The site on this target, an oxidoreductase molybdopterin-binding domain-containing protein from Acetobacteraceae, posed a problem of mixed chemistry. Acidic and basic side chains lay among leucines, prolines and exposed backbone, so an antibody Fv had to cover nonpolar surface while satisfying charges of both signs. All structures here were computed, and every verdict on binding came from assessing those models, not from measurement.

Target sequence: MRRVTRRLRGVVPALALLLLGFAARADMAPHAAAAPPSAIIIIGDGGKTVSLGAEDFAKLARVRVEVSFATEHGPRHAVFEGPLLWTLLGESGVIDLAKPRGTVGRVVIVTGWDGYRVALALGEIAPQFEGKQVIVAERKDGQALEAGHFRLVVPGDKMGGRSLRDVARITVNEGQESPP

Starting Fv: VH: QVQLTESGPGLVAPSQSLSITCTVSGFPSALDAHHWVRQPPGKGLEWLVVIENDGDTNYNSALKSRLSISKDNSKSQVFLKMNSLQTDDTAMYYCARGRSMAYWGQGTTLTVSS VL: DIELTQSPATLSVTPGDSVSLSCRASQSVYAVLHWYQQKSHESPRLLIKYAVTLESGIPSRFSGSGSGTDFTLSINSVETEDFGMYFCQQKDGDTYTFGGGTKLEIK

This is the structural model for those sequences.
């Protein structure tokens, strides 16, 4: 019985984290989430990557977006402020928005700290198409969000499923299916 | 908060080279891209060159053979060199920061005259 | 290279008028077009980026519209501080181009 206690700790390598997830009991905490990011990671063409912190966001114009959506307690109204996702992508330089294939075949995946993901067609936020004013908000109802806590805000949605708290990563891809 | 200041020689003789410096203050950013843009007296703006945060460069194709850009991150400086100056290179020279050129210096005047 | 043609070359107006300045690209630049103001003896100032997005600190009387090849900068109720030059600018692949400018002057 003495030899078993140290083995349980030693059996939690990166691969074993998935196994602990399958064997977790109801009172067991999930595997430790990654520490809250100090920056949002943006990934684009050829894996080009930039890291944007609060100081970088301060250099971008804020857009004010009013939203209303259904909740279990009735409609909620809020005003969010932050840069347009379109502007953020263009200013980061991770994709070339001026190329013919820059928009219609592209998908934006926004991932939160907890792994929740939202997908947007790049064309729905592009000014030459739908031009939906999707923002990465840093302010709500006139007040700053907590430092490092950015929120994806998708105006015009009737349900809040694409309103993603704690944005960690924004990935722009080709919208191609992966080979099997 | 972000400030850009150009400094250069002011007056240069034809066929010589221009060296001008942009000193950048403020917080460094992953959004940085540094441009040089010139404006001849009474005329419009002409983009010359950009250096990206990772050191990648792109040049105005008509002037590429005469231009070079470099930077020194430890001094927060961006440098423009232009060879084989002629009188029609007389202009105000600006540095600008950001892919949409959101920040501009005050400019430095270059006069090319004997 | 892509050419940007701005029209009119000069626009004379009285304060309080609403105006529109045109920028036409020789081929599509999609929405990658920016607008700058330059007052006498000053550096250029970014007004509008990506065709429609107002820069921080720019008055709401300025707005941008258009996509593809035809772009417009609008000023609703021109004020005396708005007189000066206006330039459009685009990025085509690896290069940048400015339009020739429109001078907004008092009538």
């Amino acid at each position: 019985m003495r030899r078993v206690t140290r083995r349980l700790r030693g059996v939690v390598p990166a691969l074993a984290l998935l196994l602990l997830g399958f064997a977790a009991r109801a009172d067991m905490a999930p595997h430790a989430a990654a520490a809250p990011p100090s920056a949002i990671i943006i990934i684009g063409d050829g894996g080009k990557t930039v890291s944007l912190g609060a100081e970088d966001f301060a250099k971008l114009a804020r857009v004010r977006v009013e939203v209303s959506f259904a909740t279990e307690h009735g409609p909620r109204h809020a005003v969010f402020e932050g840069p347009l996702l379109w502007t953020l992508l263009g200013e980061s330089g991770v994709i070339d928005l001026a190329k013919p294939r820059g928009t219609v075949g592209r998908v934006v995946i926004v991932t939160g700290w907890d792994g929740y993901r939202v997908a947007l067609a790049l064309g729905e936020i592009a000014p030459q198409f739908e031009g939906k004013q999707v923002i990465v908000a840093e302010r709500k109802d006139g007040q700053a969000l907590e430092a490092g806590h950015f929120r994806l805000v998708v105006p015009g949605d009737k349900m809040g499923g694409r309103s993603l708290r704690d944005v960690a990563r924004i990935t722009v891809n080709e919208g191609q299916e992966s080979p099997p | 908060q972000v400030q850009l200041t150009e400094s250069g020689p002011g007056l240069v003789a034809p066929s010589q080279s221009l060296s001008i410096t942009c000193t950048v203050s403020g917080f460094p950013s992953a959004l940085d891209a540094h441009h040089w843009v010139r404006q001849p007296p009474g005329k419009g703006l002409e983009w010359l060159v950009v250096i990206e945060n990772d050191g990648d460069t792109n040049y105005n194709s008509a002037l590429k053979s005469r231009l070079s850009i470099s930077k020194d991150n430890s001094k927060s400086q961006v440098f423009l060199k232009m060879n084989s100056l002629q009188t029609d290179d007389t202009a105000m020279y600006y540095c600008a920061r950001g892919r949409s050129m959101a920040y501009w210096g005050q400019g430095t005047t270059l006069t090319v005259s004997s | 290279d892509i050419e940007l043609t701005q029209s009119p070359a000069t626009l004379s107006v009285t304060p309080g008028d609403s105006v529109s300045l045109s920028c036409r690209a020789s081929q599509s630049v999609y929405a990658v077009l920016h607008w700058y103001q330059q007052k006498s003896h000053e550096s250029p100032r970014l007004l509008i980026k990506y065709a429609v997005t107002l820069e921080s600190g720019i008055p709401s009387r300025f707005s941008g519209s258009g996509s593809g090849t035809d772009f417009t900068l609008s000023i609703n109720s021109v004020e005396t501080e708005d007189f000066g030059m206006y330039f459009c600018q685009q990025k085509d692949g690896d290069t940048y181009t400015f339009g020739g400018g429109t001078k907004l002057e008092i009538k």

H: and L: mark heavy- and light-chain residues, numbered sequentially along each chain; unprefixed residues belong to the target. Each round was compared with the parent sequence, the best design up to that point.

## Round 1

H:H34D + L:D92S gave a predicted gain and became the parent sequence. Position H:34, in CDR-H1, made no steady contact before or after, while L:Ser92 in CDR-L3 brushed Ala98. Elsewhere, H:Ala30 settled against Val50 and H:Asp32 formed a salt bridge with Lys59. The benefit may have been indirect, and neither substitution could be credited alone.

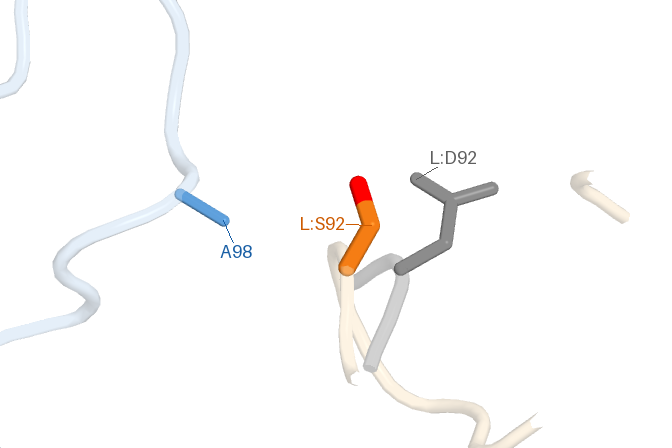
L:D92S near Ala98, with the old side chain gray, the new one orange and target residues blue. The close-ups each come from a single predicted structure, whose polar contacts are dashed; the discussion ignores those that don't recur across predictions.

## Round 2

With H:L31K, predicted affinity fell sharply. H:Leu31 in CDR-H1 had nestled among Leu52, Asp56, Leu60, Glu91 and Ser92, and the variant could not be placed reliably. Despite the nearby acids, burying a charge beside two leucines probably cost too much.

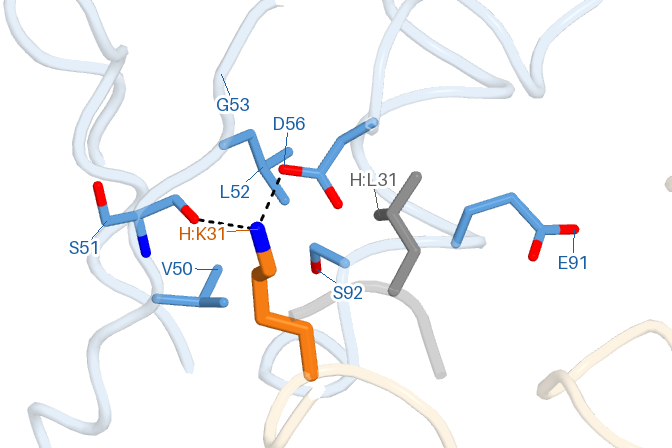
H:L31K with Val50, Leu52, Asp56, Glu91 and Ser92.

## Round 3

H:F27L left predicted affinity essentially unchanged and was not kept. In the parent sequence, this CDR-H1 phenylalanine had no steady contact. Leucine hydrogen-bonded to Lys59 through its backbone, an interaction that required no particular side chain.

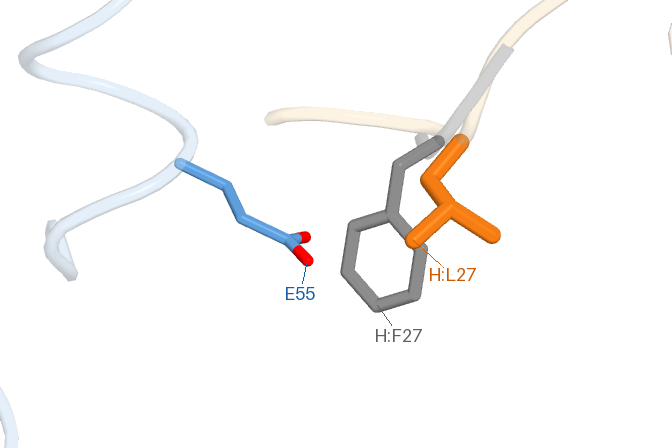
H:F27L beside Glu55.

## Round 4

H:S100Y + L:V29F underperformed badly in silico. H:Ser100 in CDR-H3 had hydrogen-bonded to Glu91, and L:Val29 in CDR-L1 had grazed Ala98. No dependable binding geometry emerged, and either new aromatic ring might have crowded the interface or distorted its loop.

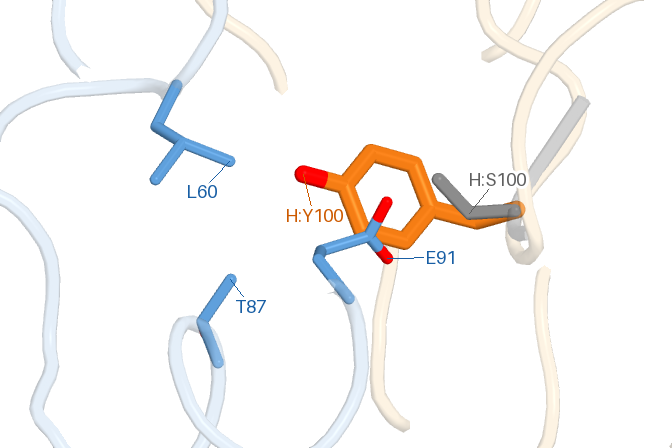
H:S100Y overlaid on the parent's pose, with Leu60, Thr87 and Glu91.

## Round 5

H:R99S + L:S92I was expected to reduce affinity greatly. H:Arg99 in CDR-H3 had hydrogen-bonded to the Glu91 backbone and lain against Gly93, whereas L:Ser92 had only skimmed Ala98. The variant's placement was uncertain. Serine may have been too short to cover Gly93, though the isoleucine could also have contributed.

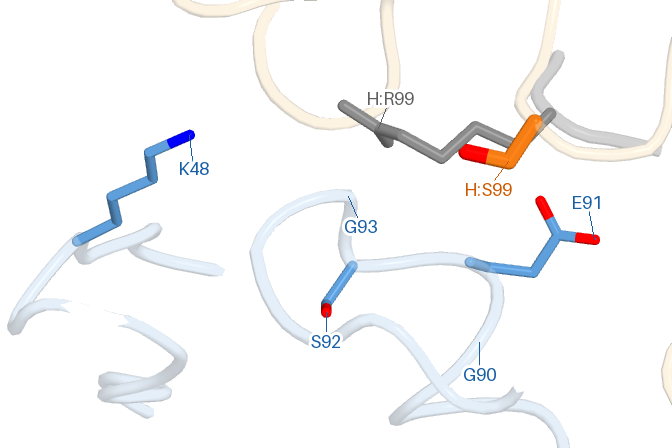
H:R99S with Lys48 and Gly90 through Gly93.

## Round 6

A large predicted loss followed H:R99L + L:A31S. H:Leu99 lost the hydrogen bond and made only glancing contact with Gly90 through Gly93, suggesting that a branched hydrocarbon suited this polar backbone poorly. L:Ser31 in CDR-L1 stayed against Pro127 and added hydrogen bonds to Gln128. H:Ala30 traded Val50 for a backbone hydrogen bond to Asp56, and L:Lys49 left Thr87. More hydrogen bonds had not made a better model.

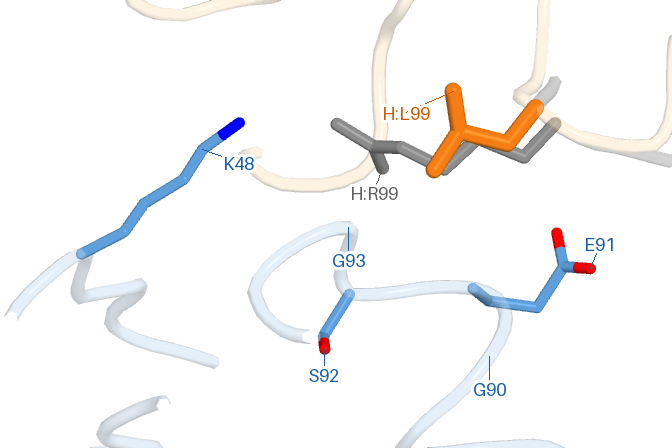
H:R99L with Lys48 and Gly90 through Gly93.

## Round 7

For H:R99Q + L:K91Q, predicted affinity dropped steeply. The pair removed two positive charges: the arginine at Glu91 and Gly93, and the CDR-L3 lysine that had formed a salt bridge with Asp96. Without a trustworthy model of the complex, the loss could not be assigned to either.

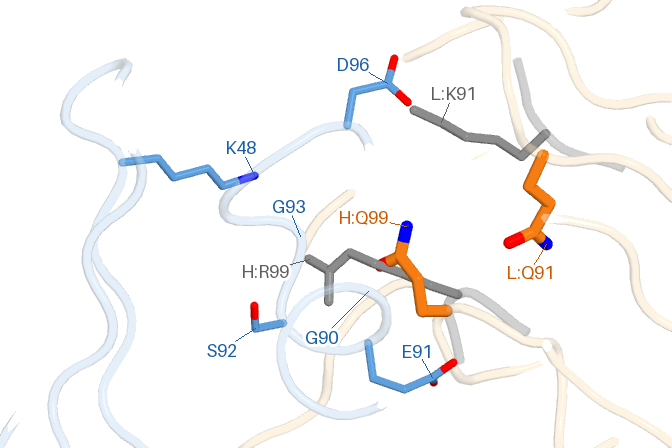
H:R99Q + L:K91Q overlaid on the parent's pose, with Glu91, Gly93 and Asp96.

## Round 8

H:R99G underperformed by a wide margin in silico. No convincing pose remained, and here position H:99 alone was responsible. Glycine offered no side chain to lay against Gly93 and may also have loosened CDR-H3.

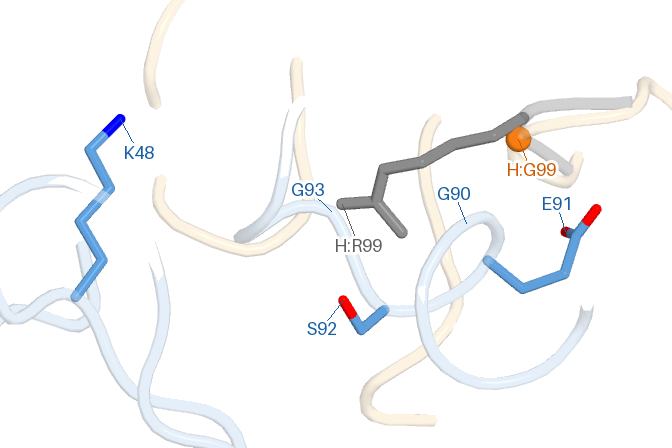
H:R99G with Lys48 and Gly90 through Gly93.

## Round 9

L:Y30V + L:Y50I brought a heavy predicted loss. L:Tyr30 in CDR-L1 had covered Ala98, Lys99 and Pro100. L:Tyr50 in CDR-L2 had contacted Trp86, Thr87, Gly90, Glu91 and Leu97, hydrogen-bonding to Glu91 and to the backbone of Gly90 and Glu91. The variant docked ambiguously, plausibly because smaller aliphatic groups supplied neither the broad rings nor the hydroxyls.

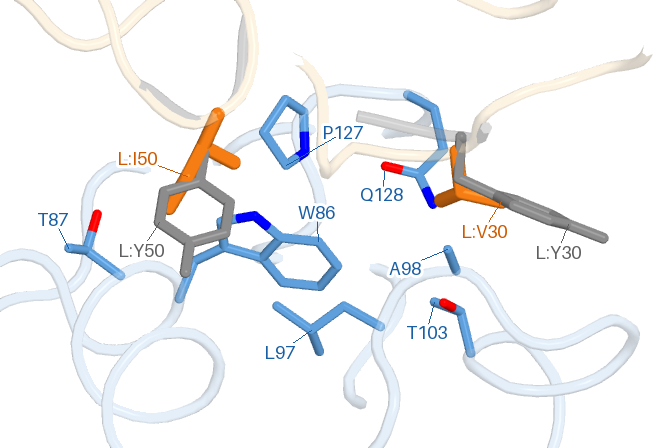
L:Y30V + L:Y50I overlaid on the parent's pose, with Trp86, Thr87, Leu97 and Ala98.

## Round 10

H:S100P + L:Y50S was expected to reduce affinity severely. Both original residues had hydrogen-bonded to Glu91, and the variant had no well-defined pose. Proline lacked a hydrogen-bond donor, while serine kept a hydroxyl without tyrosine's reach or surface. Either could have explained the result.

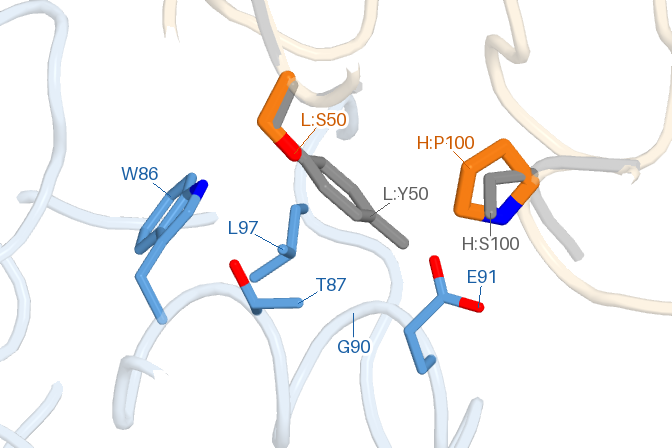
H:S100P + L:Y50S overlaid on the parent's pose, with Trp86, Thr87, Glu91 and Leu97.

## Round 11

Predicted affinity fell with H:P28V + H:S29F. In CDR-H1, H:Val28 lightly touched Asp56, where proline had made no steady contact. H:Phe29 leaned on Asp56 and Lys59 but gave up serine's hydrogen bond to Asp56. The contacts of H:Ala30 with Val50 and H:Leu31 with Leu60 vanished, as did the H:Asp32 salt bridge to Lys59, suggesting that the loop had shifted.

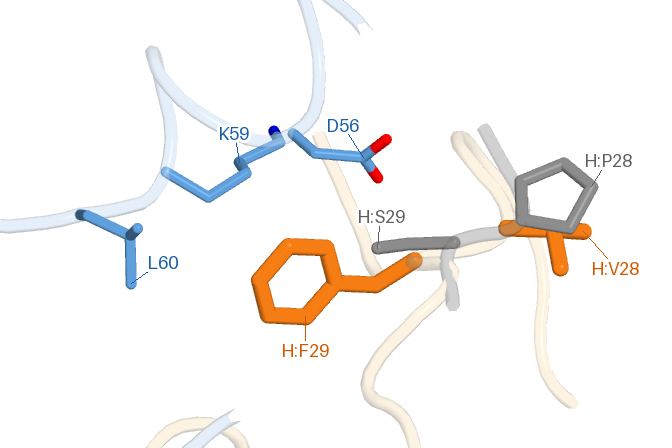
H:P28V + H:S29F with Asp56, Lys59 and Leu60.

## Round 12

H:F27K + H:R99Q outperformed the parent sequence in silico and replaced it. H:Lys27 gained a backbone hydrogen bond to Lys59, while H:Gln99 rested on Glu91 and Gly93 without arginine's hydrogen bond. Glutamine may have preserved enough length and polarity while removing a positive charge near Lys48, which now paired with H:Asp56. H:Ala30 exchanged Val50 for a backbone hydrogen bond to the target's Asp56, and L:Tyr30 hydrogen-bonded to the Arg101 backbone.

Arginine was therefore replaceable in this context, though neither substitution was isolated. The L:Lys91 salt bridge to Asp96 disappeared here too, so that contact alone did not explain the contrast with round 7.

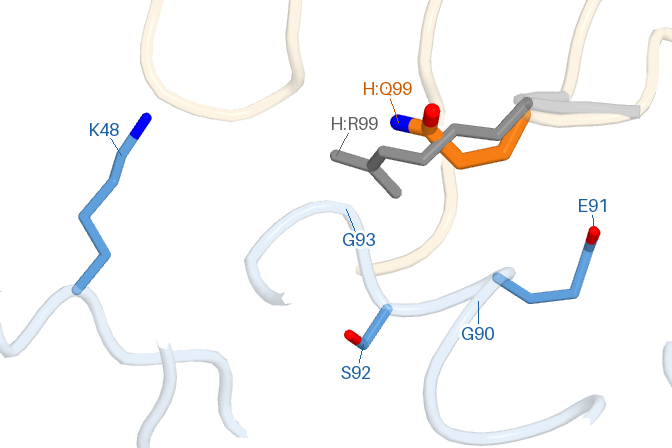
H:R99Q with Lys48 and Gly90 through Gly93.

## Round 13

H:G98L produced a predicted gain and was carried forward. This CDR-H3 glycine had made no steady contact, whereas leucine pressed against Lys59, probably exploiting the lysine's hydrocarbon stem. H:Val2 also reached Lys59, and H:Lys27 and H:Ser29 met Glu55. These additions apparently outweighed the loss of H:Ser29 packing on Lys59 and of two hydrogen bonds, L:Tyr30 to Arg101 and L:Tyr50 to the Glu91 side chain.

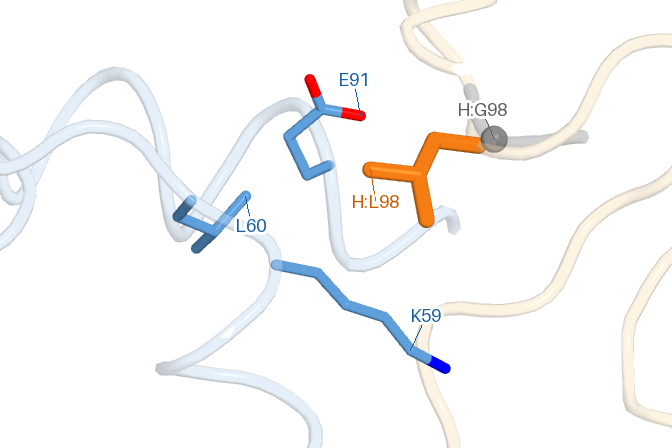
H:G98L with Lys59, Leu60 and Glu91.

## Round 14

H:A33I + H:E52R made little difference to predicted affinity and was set aside. H:Ile33 in CDR-H1 just reached Glu91 and Gly93, where alanine had no steady contact. Position H:52 in CDR-H2 stayed off the target, but the H:Asp54 salt bridge to Lys48 was lost.

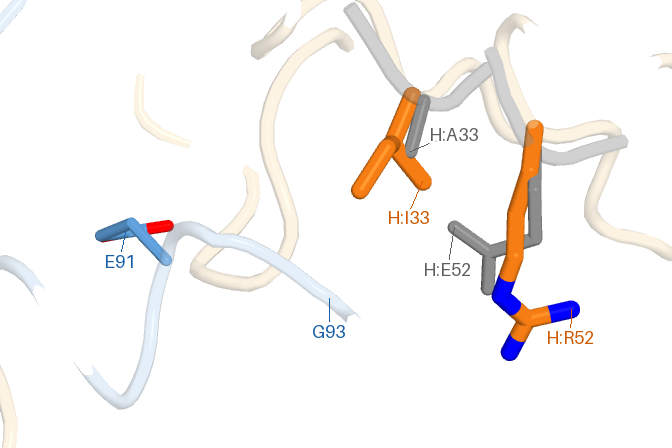
H:A33I + H:E52R with Glu91 and Gly93.

## Round 15

Predicted affinity held about level with H:E52R + L:S56W, so the parent sequence stood. In CDR-L2, serine had grazed Ala61 and Arg62, while tryptophan lay against Leu60 and Ala61. H:Arg52 again made no steady contact. H:Asp54 and H:Asp56 both lost Lys48, perhaps because of the added positive charge, and H:Gln99 left Gly93. These losses may have offset the new packing.

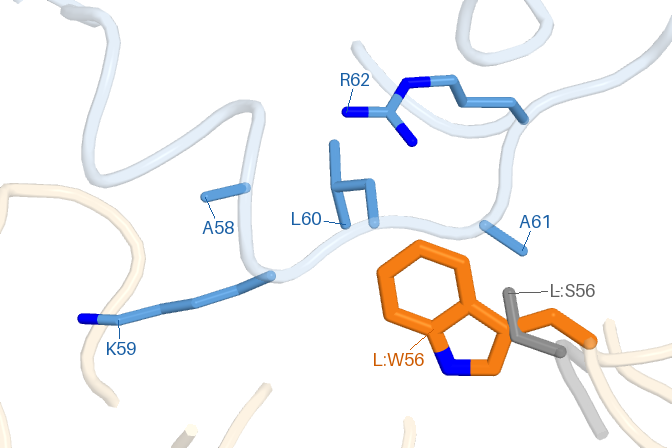
L:S56W with Lys59, Leu60, Ala61 and Arg62.

## The resulting design

The best design came from round 13 and carried H:F27K + H:H34D + H:G98L + H:R99Q + L:D92S. Its interface was modelled with confidence, and its predicted gain over the start was large.

Final Fv: VH: QVQLTESGPGLVAPSQSLSITCTVSGKPSALDADHWVRQPPGKGLEWLVVIENDGDTNYNSALKSRLSISKDNSKSQVFLKMNSLQTDDTAMYYCARLQSMAYWGQGTTLTVSS VL: DIELTQSPATLSVTPGDSVSLSCRASQSVYAVLHWYQQKSHESPRLLIKYAVTLESGIPSRFSGSGSGTDFTLSINSVETEDFGMYFCQQKSGDTYTFGGGTKLEIK

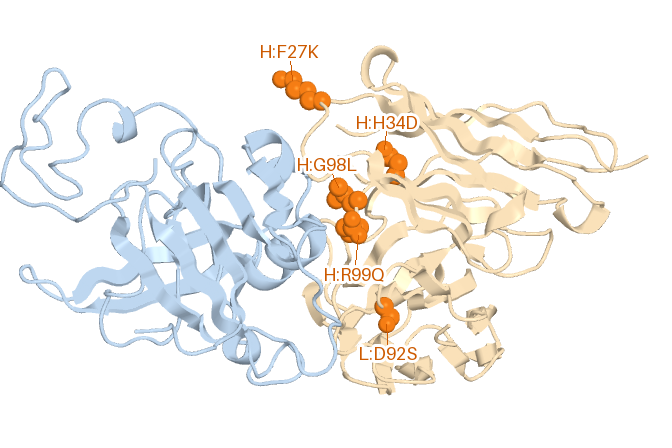
The whole final complex, with the target pale blue, the binder pale orange and side chains that differ from the start as orange spheres.

## What the target favored

The predictions favored leucine at H:31 for the Leu52 and Leu60 patch, and leucine at H:98 against Lys59, the only gain traced to one substitution. At H:99 they favored a long, polar side chain along Glu91 and Gly93: arginine, or glutamine in the company of H:Lys27.

On evidence from paired substitutions, they also favored serines at H:29 and H:100 for hydrogen bonds to Asp56 and Glu91, and tyrosines at L:30 and L:50 to cover Ala98 through Pro100 and the Trp86 to Glu91 helix. Complementary charges completed the final model: H:Lys27 with Glu55, H:Asp32 with Lys59, H:Asp54 and H:Asp56 with Lys48, and L:Lys49 with Glu91.

The predictions argued against lysine at H:31 and glycine at H:99 and, less conclusively, against serine or leucine at H:99, bulky rings at H:29 or H:100, proline at H:100, and shrinking the two tyrosines.